# Shaping a minibinder for an Exiguobacterium hydrolase

Our target was an alpha/beta hydrolase family protein from Exiguobacterium, possibly a single domain of it. The site was a strand near its N-terminus, flanked by largely hydrophobic helix surfaces. Every structure and binding effect here was computed, and only experiments could confirm them.

Target sequence: MMAIGVSMGGFIAHGIMARQPIKALVAINGGGAYLEAERQFRVRDGRPAIKQEDVPWKLDPISVMDERPRLLLHGDADDIIPLSIQQFYHGTAVQAGMAQTTVLDVFPGVNHTVTDAMVKQLIAWLKHVKLQGATDGLHTFSSQ

Starting minibinder, 64 residues: MRIVLIAKSKTGKKLAKIISENIEDVEIILKALDKFSSEEPFKEKGVSKASNEVIEKIIKKLNQ

Co-folded model of the target and the binder:
Amino acid sequence: MMAIGVSMGGFIAHGIMARQPIKALVAINGGGAYLEAERQFRVRDGRPAIKQEDVPWKLDPISVMDERPRLLLHGDADDIIPLSIQQFYHGTAVQAGMAQTTVLDVFPGVNHTVTDAMVKQLIAWLKHVKLQGATDGLHTFSSQ
Amino acid sequence: MRIVLIAKSKTGKKLAKIISENIEDVEIILKALDKFSSEEPFKEKGVSKASNEVIEKIIKKLNQ
């Protein structure tokens, strides 16, 4: 089983993968760094800074990194869910040694929408993951 | 492989759905999503609480 999420659904998909043994994740215009997203939203909206002790739920998907495939798709002109939230998650994954299985693909000039180009990339990636099977090591999907 | 698609449909409703293993069904559904999502739950409850409330509901359904 795998999860595919769009916008808030992308945050939820990240959270499912952190808590369930699903095989793969796609997040479109979403985020897997809950505290970082909250921090960025508060800064953007001129709200008081958040402290980690003020968050009643400490589950943050970014704290759960592994080799399961993750495809992150994001428009760089998204002013609802900033690209930097998924960049923060991806950067953490790379530092944890997961760069081959956590892939971020950025779509220039795209706002908070699901484009045909995003869908094409997702379908190509799904076919690639399905062909790799469940029992072997993962092959990193290269994106341009 | 079963695919759970998590996206808003019909303005402001969150939808969690187990869909077929057919990749073409995923493509059709994603192409039908032509609206921006609302982020009001994030402003009201914060990212963690709003997300985890929905995550718990979905996990309960997946474990049925």

At the outset, the binder's first strand paired with the target's strand from Met2 to Val6. Its second helix met target Met8, Phe11 and Phe41, and its third ran from target Tyr34 to Arg19. A script edited the best design so far, which we'll call the baseline.

## 1. R2K and K43I

Let's begin with binder Arg2, whose backbone paired with target Met2, and binder Lys43, which grazed target Asp45 and Arg47. These edits were expected to hurt, and were dropped. Lys2 kept the pairing and Ile43 met target Ile80 and Ile81, but the binder shifted, losing contact with target Phe41 through its Phe42. The new hydrophobic contacts may have come at the expense of established ones.

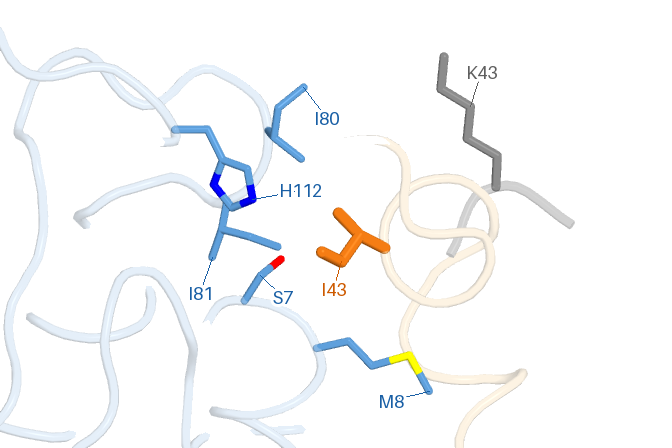
K43I near target Ile80 and Ile81, with the old binder laid onto the new pose, the old side chain gray, the new orange and target residues blue. Only one of the repeated predictions is pictured each time, with dashes for its possible hydrogen bonds; a bond that most other predictions lack is treated as absent in the text.

## 2. I55V and E56D

In the binder's third helix, Ile55 lay against target Ile12, Gly15 and Ile16, while Glu56 formed a salt bridge with target Arg19. Shortening both was expected to help, and this variant became the baseline. Val55 kept those neighbours and added Arg19; Asp56 bridged to both Arg19 and target Lys58. Perhaps the helix settled closer, though neither edit could be credited alone.

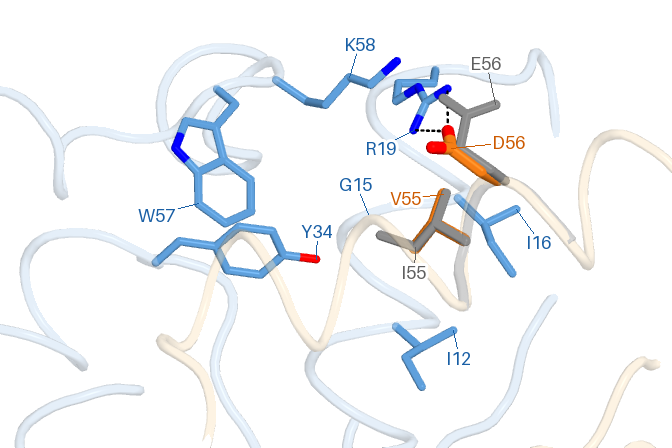
I55V and E56D beside target Ile12, Ile16, Arg19 and Lys58.

## 3. V4K and N52Q

Binder Val4 touched target Met1 and paired through its backbone with target Met2 and Ile4. Binder Asn52 hydrogen-bonded to target Arg19 and leaned on Lys58. The changes were expected to hurt, so the baseline stood. The binder moved, Lys4 had no stable partner, and Gln52 went to target Pro56 and Trp57. Disrupted strand pairing was a plausible cause, as was the lost bond to Arg19.

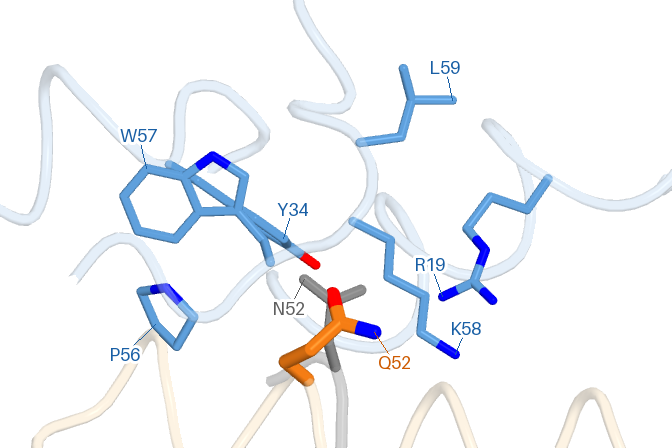
N52Q among target Arg19, Pro56, Trp57 and Lys58.

## 4. K49Y and D56E

Back in the third helix, binder Lys49 rested on target Trp57, and Asp56 bridged to target Arg19 and Lys58. This pair was expected to hurt badly and was discarded. In a shifted pose, Tyr49 met target Met8, and Glu56 kept only Arg19. The aromatic ring may have drawn the helix out of place, with the longer acid possibly contributing.

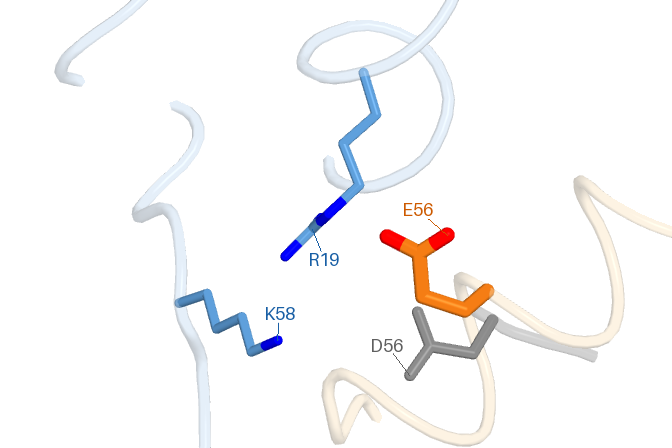
D56E with target Arg19 and Lys58.

## 5. I6V

Now to the first strand, where binder Ile6 paired with the backbone of target Ile4 and Val6 and nestled against Gly9 and Ile12. Removing one carbon was expected to hurt, so isoleucine stayed. Valine kept the same partners, leaving no obvious explanation at this position, though it may have filled the space less snugly.

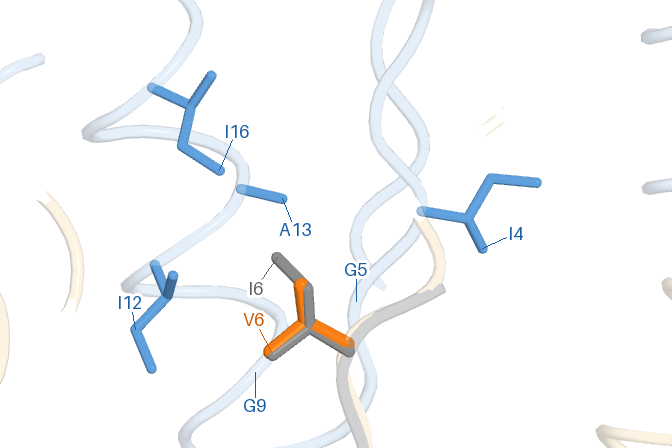
I6V near target Ile4, Gly9 and Ile12.

## 6. A7V and P41K

Binder Ala7 touched target Val6, and Pro41, in the second helix, sat against target Met8 and Ile81. Together the edits were expected to hurt, and neither was kept. Val7 retained its partner, but Lys41 reached only Met8. A flexible, charged side chain probably suited this greasy patch less well than a compact ring.

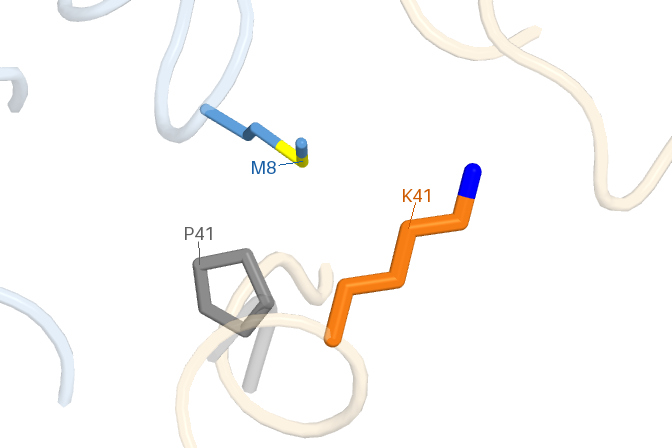
P41K beside target Met8, with the old binder laid onto the new pose.

## 7. I28V

What about a residue with no steady hold on the target, such as Ile28 in the binder's second strand? Trimming it was expected to help, and Val28 joined the baseline. Valine had no steady partner either. Elsewhere, binder Lys8 gained target Met8 and Ile12 while other contacts faded. The contacts did not explain the benefit, which may have arisen within the binder's own fold.

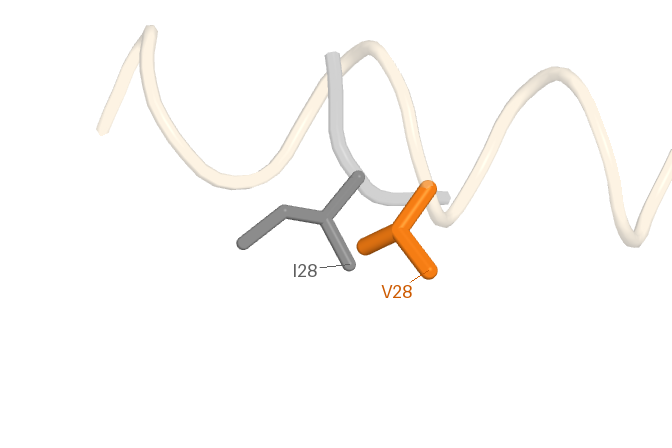
I28V, with no target residue close enough to draw.

## 8. I6V and A7F

Binder Ile6 still paired with the target strand and touched Gly9 and Ile12, while Ala7 now only brushed target Val6 and Gly9. This combination was expected to hurt, leaving the baseline in place. Valine preserved the partners at position 6, and Phe7 rested on target Val6, but binder Lys8 lost its contacts. Given variant 5, I6V alone might have accounted for the result.

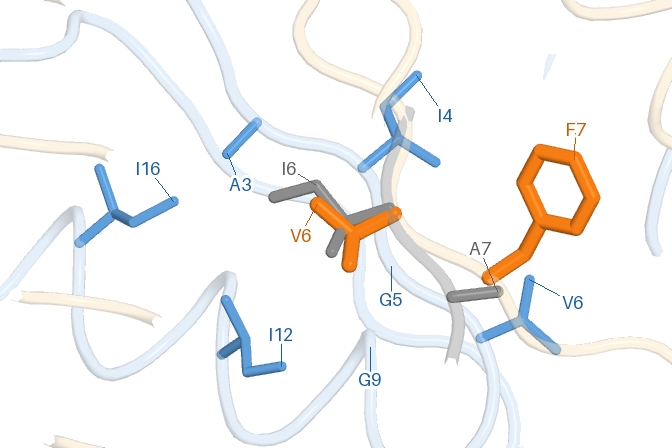
I6V and A7F near target Val6, Gly9 and Ile12.

## 9. V4I and N52P

Here binder Val4 lay by target Met1, paired with Met2 and Ile4, and binder Asn52 leaned on target Lys58. The edits were expected to hurt severely and were set aside. Ile4 in the binder kept the strand contacts, whereas Pro52 met target Tyr34, Pro56 and Trp57, and binder Pro41 and Phe42 lost packing. Proline lacks the backbone hydrogen a helix needs, making it the likelier culprit.

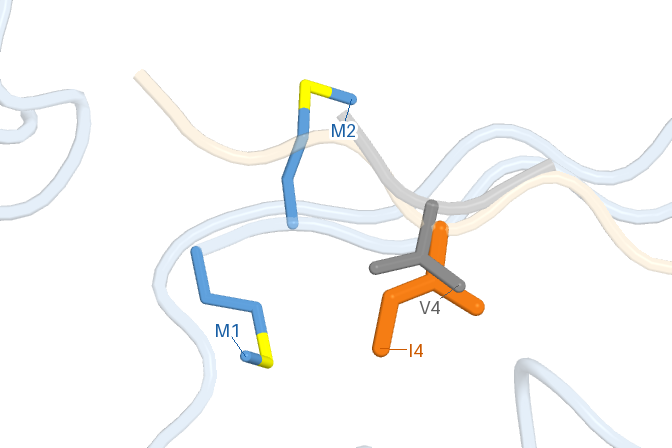
V4I beside target Met1 and Met2.

## 10. V4M and P41L

Binder Val4 was again paired with the target strand beside Met1, and Pro41 touched target Met8, Ile80 and Ile81. Changing both was expected to hurt, so the baseline held. Met4 preserved the pairing, but Leu41 kept only Met8. Since leucine, like lysine, missed Ile81, proline's shape may have mattered more than hydrophobicity alone.

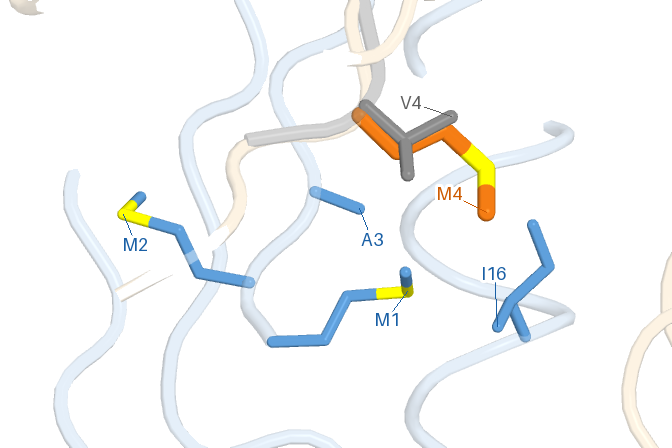
V4M near target Met1, Met2 and Ile16.

## 11. P41M and G46R

This variant changed the same Pro41, against target Met8, Ile80 and Ile81, along with binder Gly46, a loop residue skimming target Glu38. The pair was expected to hurt greatly and was not retained. Met41 reached only Met8, Arg46 approached target Arg42 and Arg47, and binder Phe42 and Val47 lost packing. Repulsion between positive charges probably added to the cost of replacing proline.

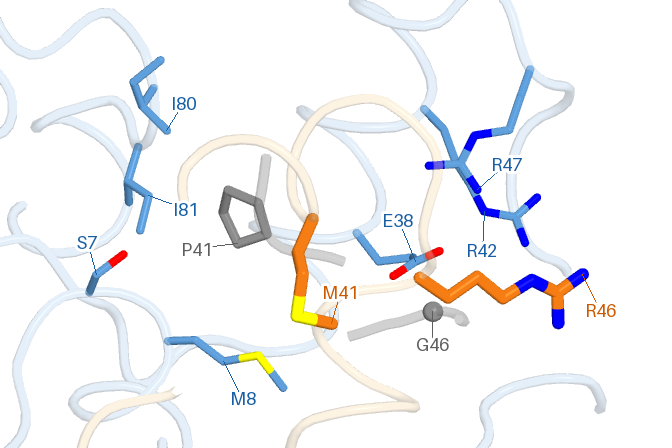
P41M and G46R near target Met8, Arg42, Arg47 and Ile81.

## 12. S48G

Binder Ser48, early in the third helix, sat against target Tyr34 and Pro56. Removing its side chain was expected to hurt considerably, and serine remained. Glycine hardly reached either partner. It also favors helices poorly, so lost packing and a looser backbone may both have mattered.

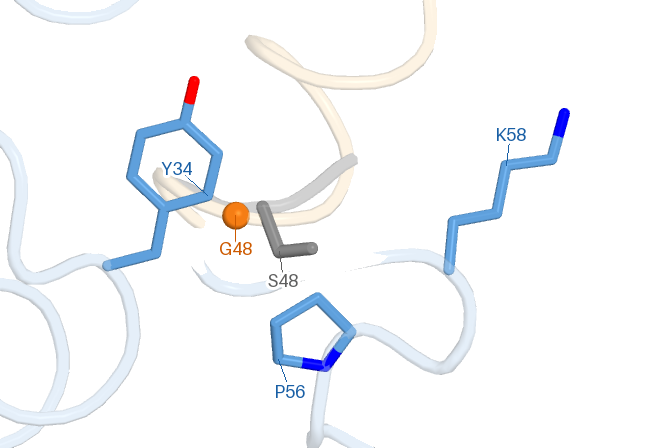
S48G beside target Tyr34 and Pro56.

## 13. I6V

We return to binder Ile6, paired with the target strand and touching Gly9 and Ile12, now edited alone in the baseline carrying Val28. This time valine was expected to hurt badly, and it was again rejected. Its own partners were unchanged, but binder Lys8 lost target Met8 and Ile12, and Pro41 lost target Ile80. Isoleucine's extra carbon may have helped seat the surrounding interface.

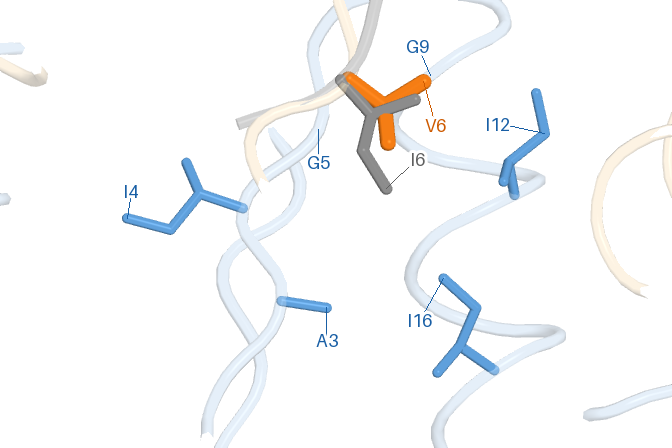
I6V beside target Gly9, Ile12 and Ile16.

## 14. F42A

In the second helix, binder Phe42 nestled among target Met8, Phe11 and Phe41. Cutting it back was expected to hurt substantially, so the ring stayed. Alanine made no lasting contact, and binder Pro41 and Val47 also lost partners. The ring probably filled this hydrophobic patch and steadied its neighbours.

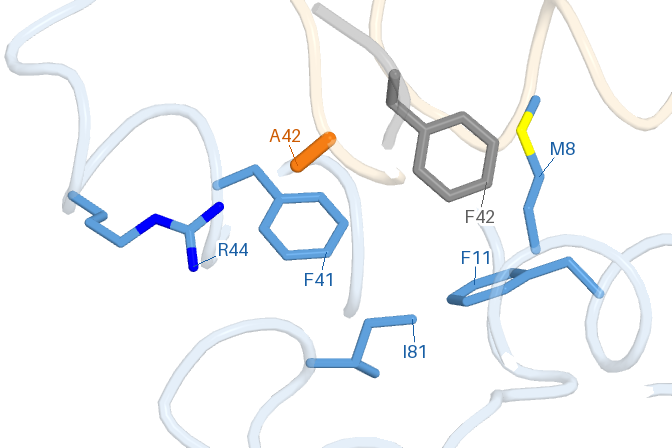
F42A among target Met8, Phe11 and Phe41.

## 15. E24P

Binder Glu24 occupied the loop after the first helix, without a stable target contact. Proline here was expected to help, and the variant became the baseline. Its backbone hydrogen-bonded to target Lys130, while binder Ala7 and Thr11 gained target Val6 and some other contacts lapsed. Proline's rigidity may have held the loop in a favorable shape.

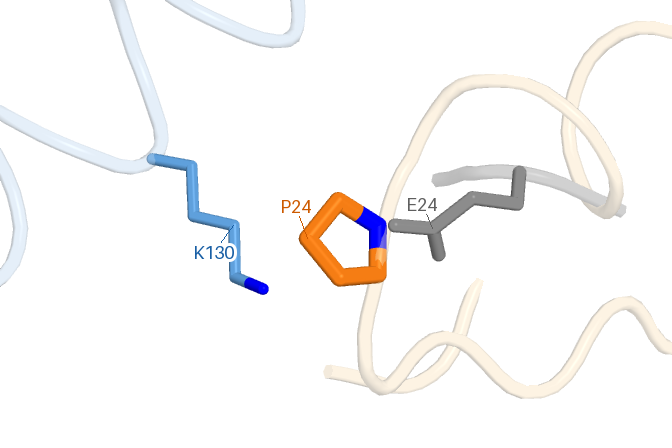
E24P near target Lys130, with the old binder laid onto the new pose.

## 16. L5V

Binder Leu5, in the first strand, rested on target Ile4. Valine was expected to make little difference, and the baseline kept leucine. The shorter side chain only grazed Ile4, suggesting that this contact contributed little or that valine's preference for strands compensated.

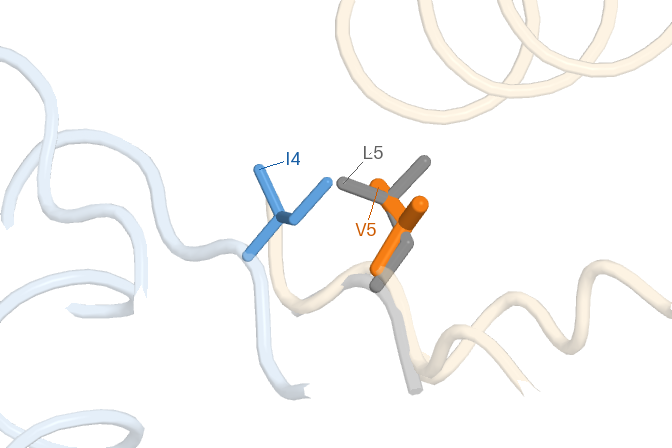
L5V beside target Ile4.

## 17. L33Y and V47M

Binder Leu33, in a loop, touched target Met8. Binder Val47 fitted among target Phe11, Tyr34, Ala37, Glu38 and Phe41, with a backbone hydrogen bond to Glu38. Enlarging both was expected to hurt markedly, so neither edit survived. Tyr33 added target Gly9; Met47 kept the hydrogen bond and gained Met8 but lost Tyr34 and Ala37. Binder Pro41 and Phe42 lost packing too, suggesting crowding around Met8.

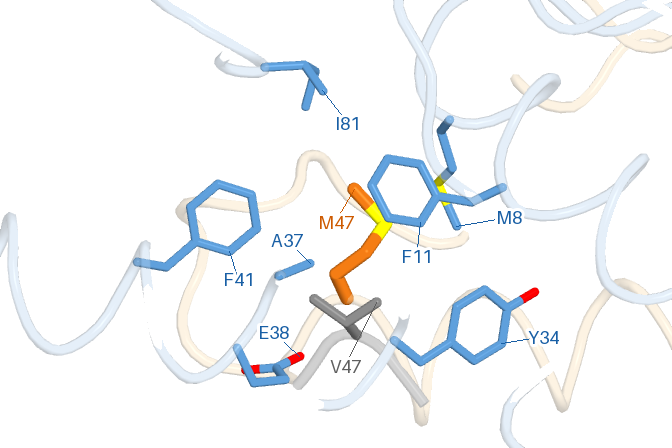
V47M among target Met8, Phe11, Tyr34 and Phe41.

## What this target wants

The best design was variant 15, carrying E24P, I28V, I55V and E56D. It was predicted to be far better than the start, with a confidently modelled interface.

Final sequence: MRIVLIAKSKTGKKLAKIISENIPDVEVILKALDKFSSEEPFKEKGVSKASNEVVDKIIKKLNQ

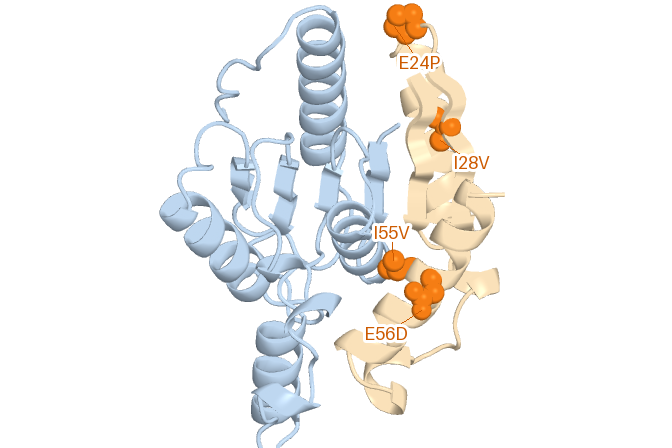
The final complex, with the target pale blue, the binder pale orange and side chains differing from the start as orange spheres.

So what did the predictions favor? They favored a binder strand paired with target Met2 to Val6, with isoleucine at binder position 6 against target Gly9 and Ile12. The patch around target Met8, Phe11 and Phe41 suited an aromatic ring at binder position 42, apparently flanked best by compact Pro41 and Val47. Binder Ser48 supplied a small side chain against target Tyr34.

Further along, the models favored binder Val55 and Asp56 together, a small hydrophobe against target Ile12 and Ile16 and a short acid at target Arg19. They also preferred proline in the binder's loop near target Lys130, and valine at binder position 28, for reasons that remained unclear.

The clearest things to avoid were shrinking binder Ile6, Phe42 or Ser48. Evidence from paired edits also argued against lysine at binder position 4, proline within the third helix, positive charge near target Arg42 and Arg47, and extra bulk around target Met8.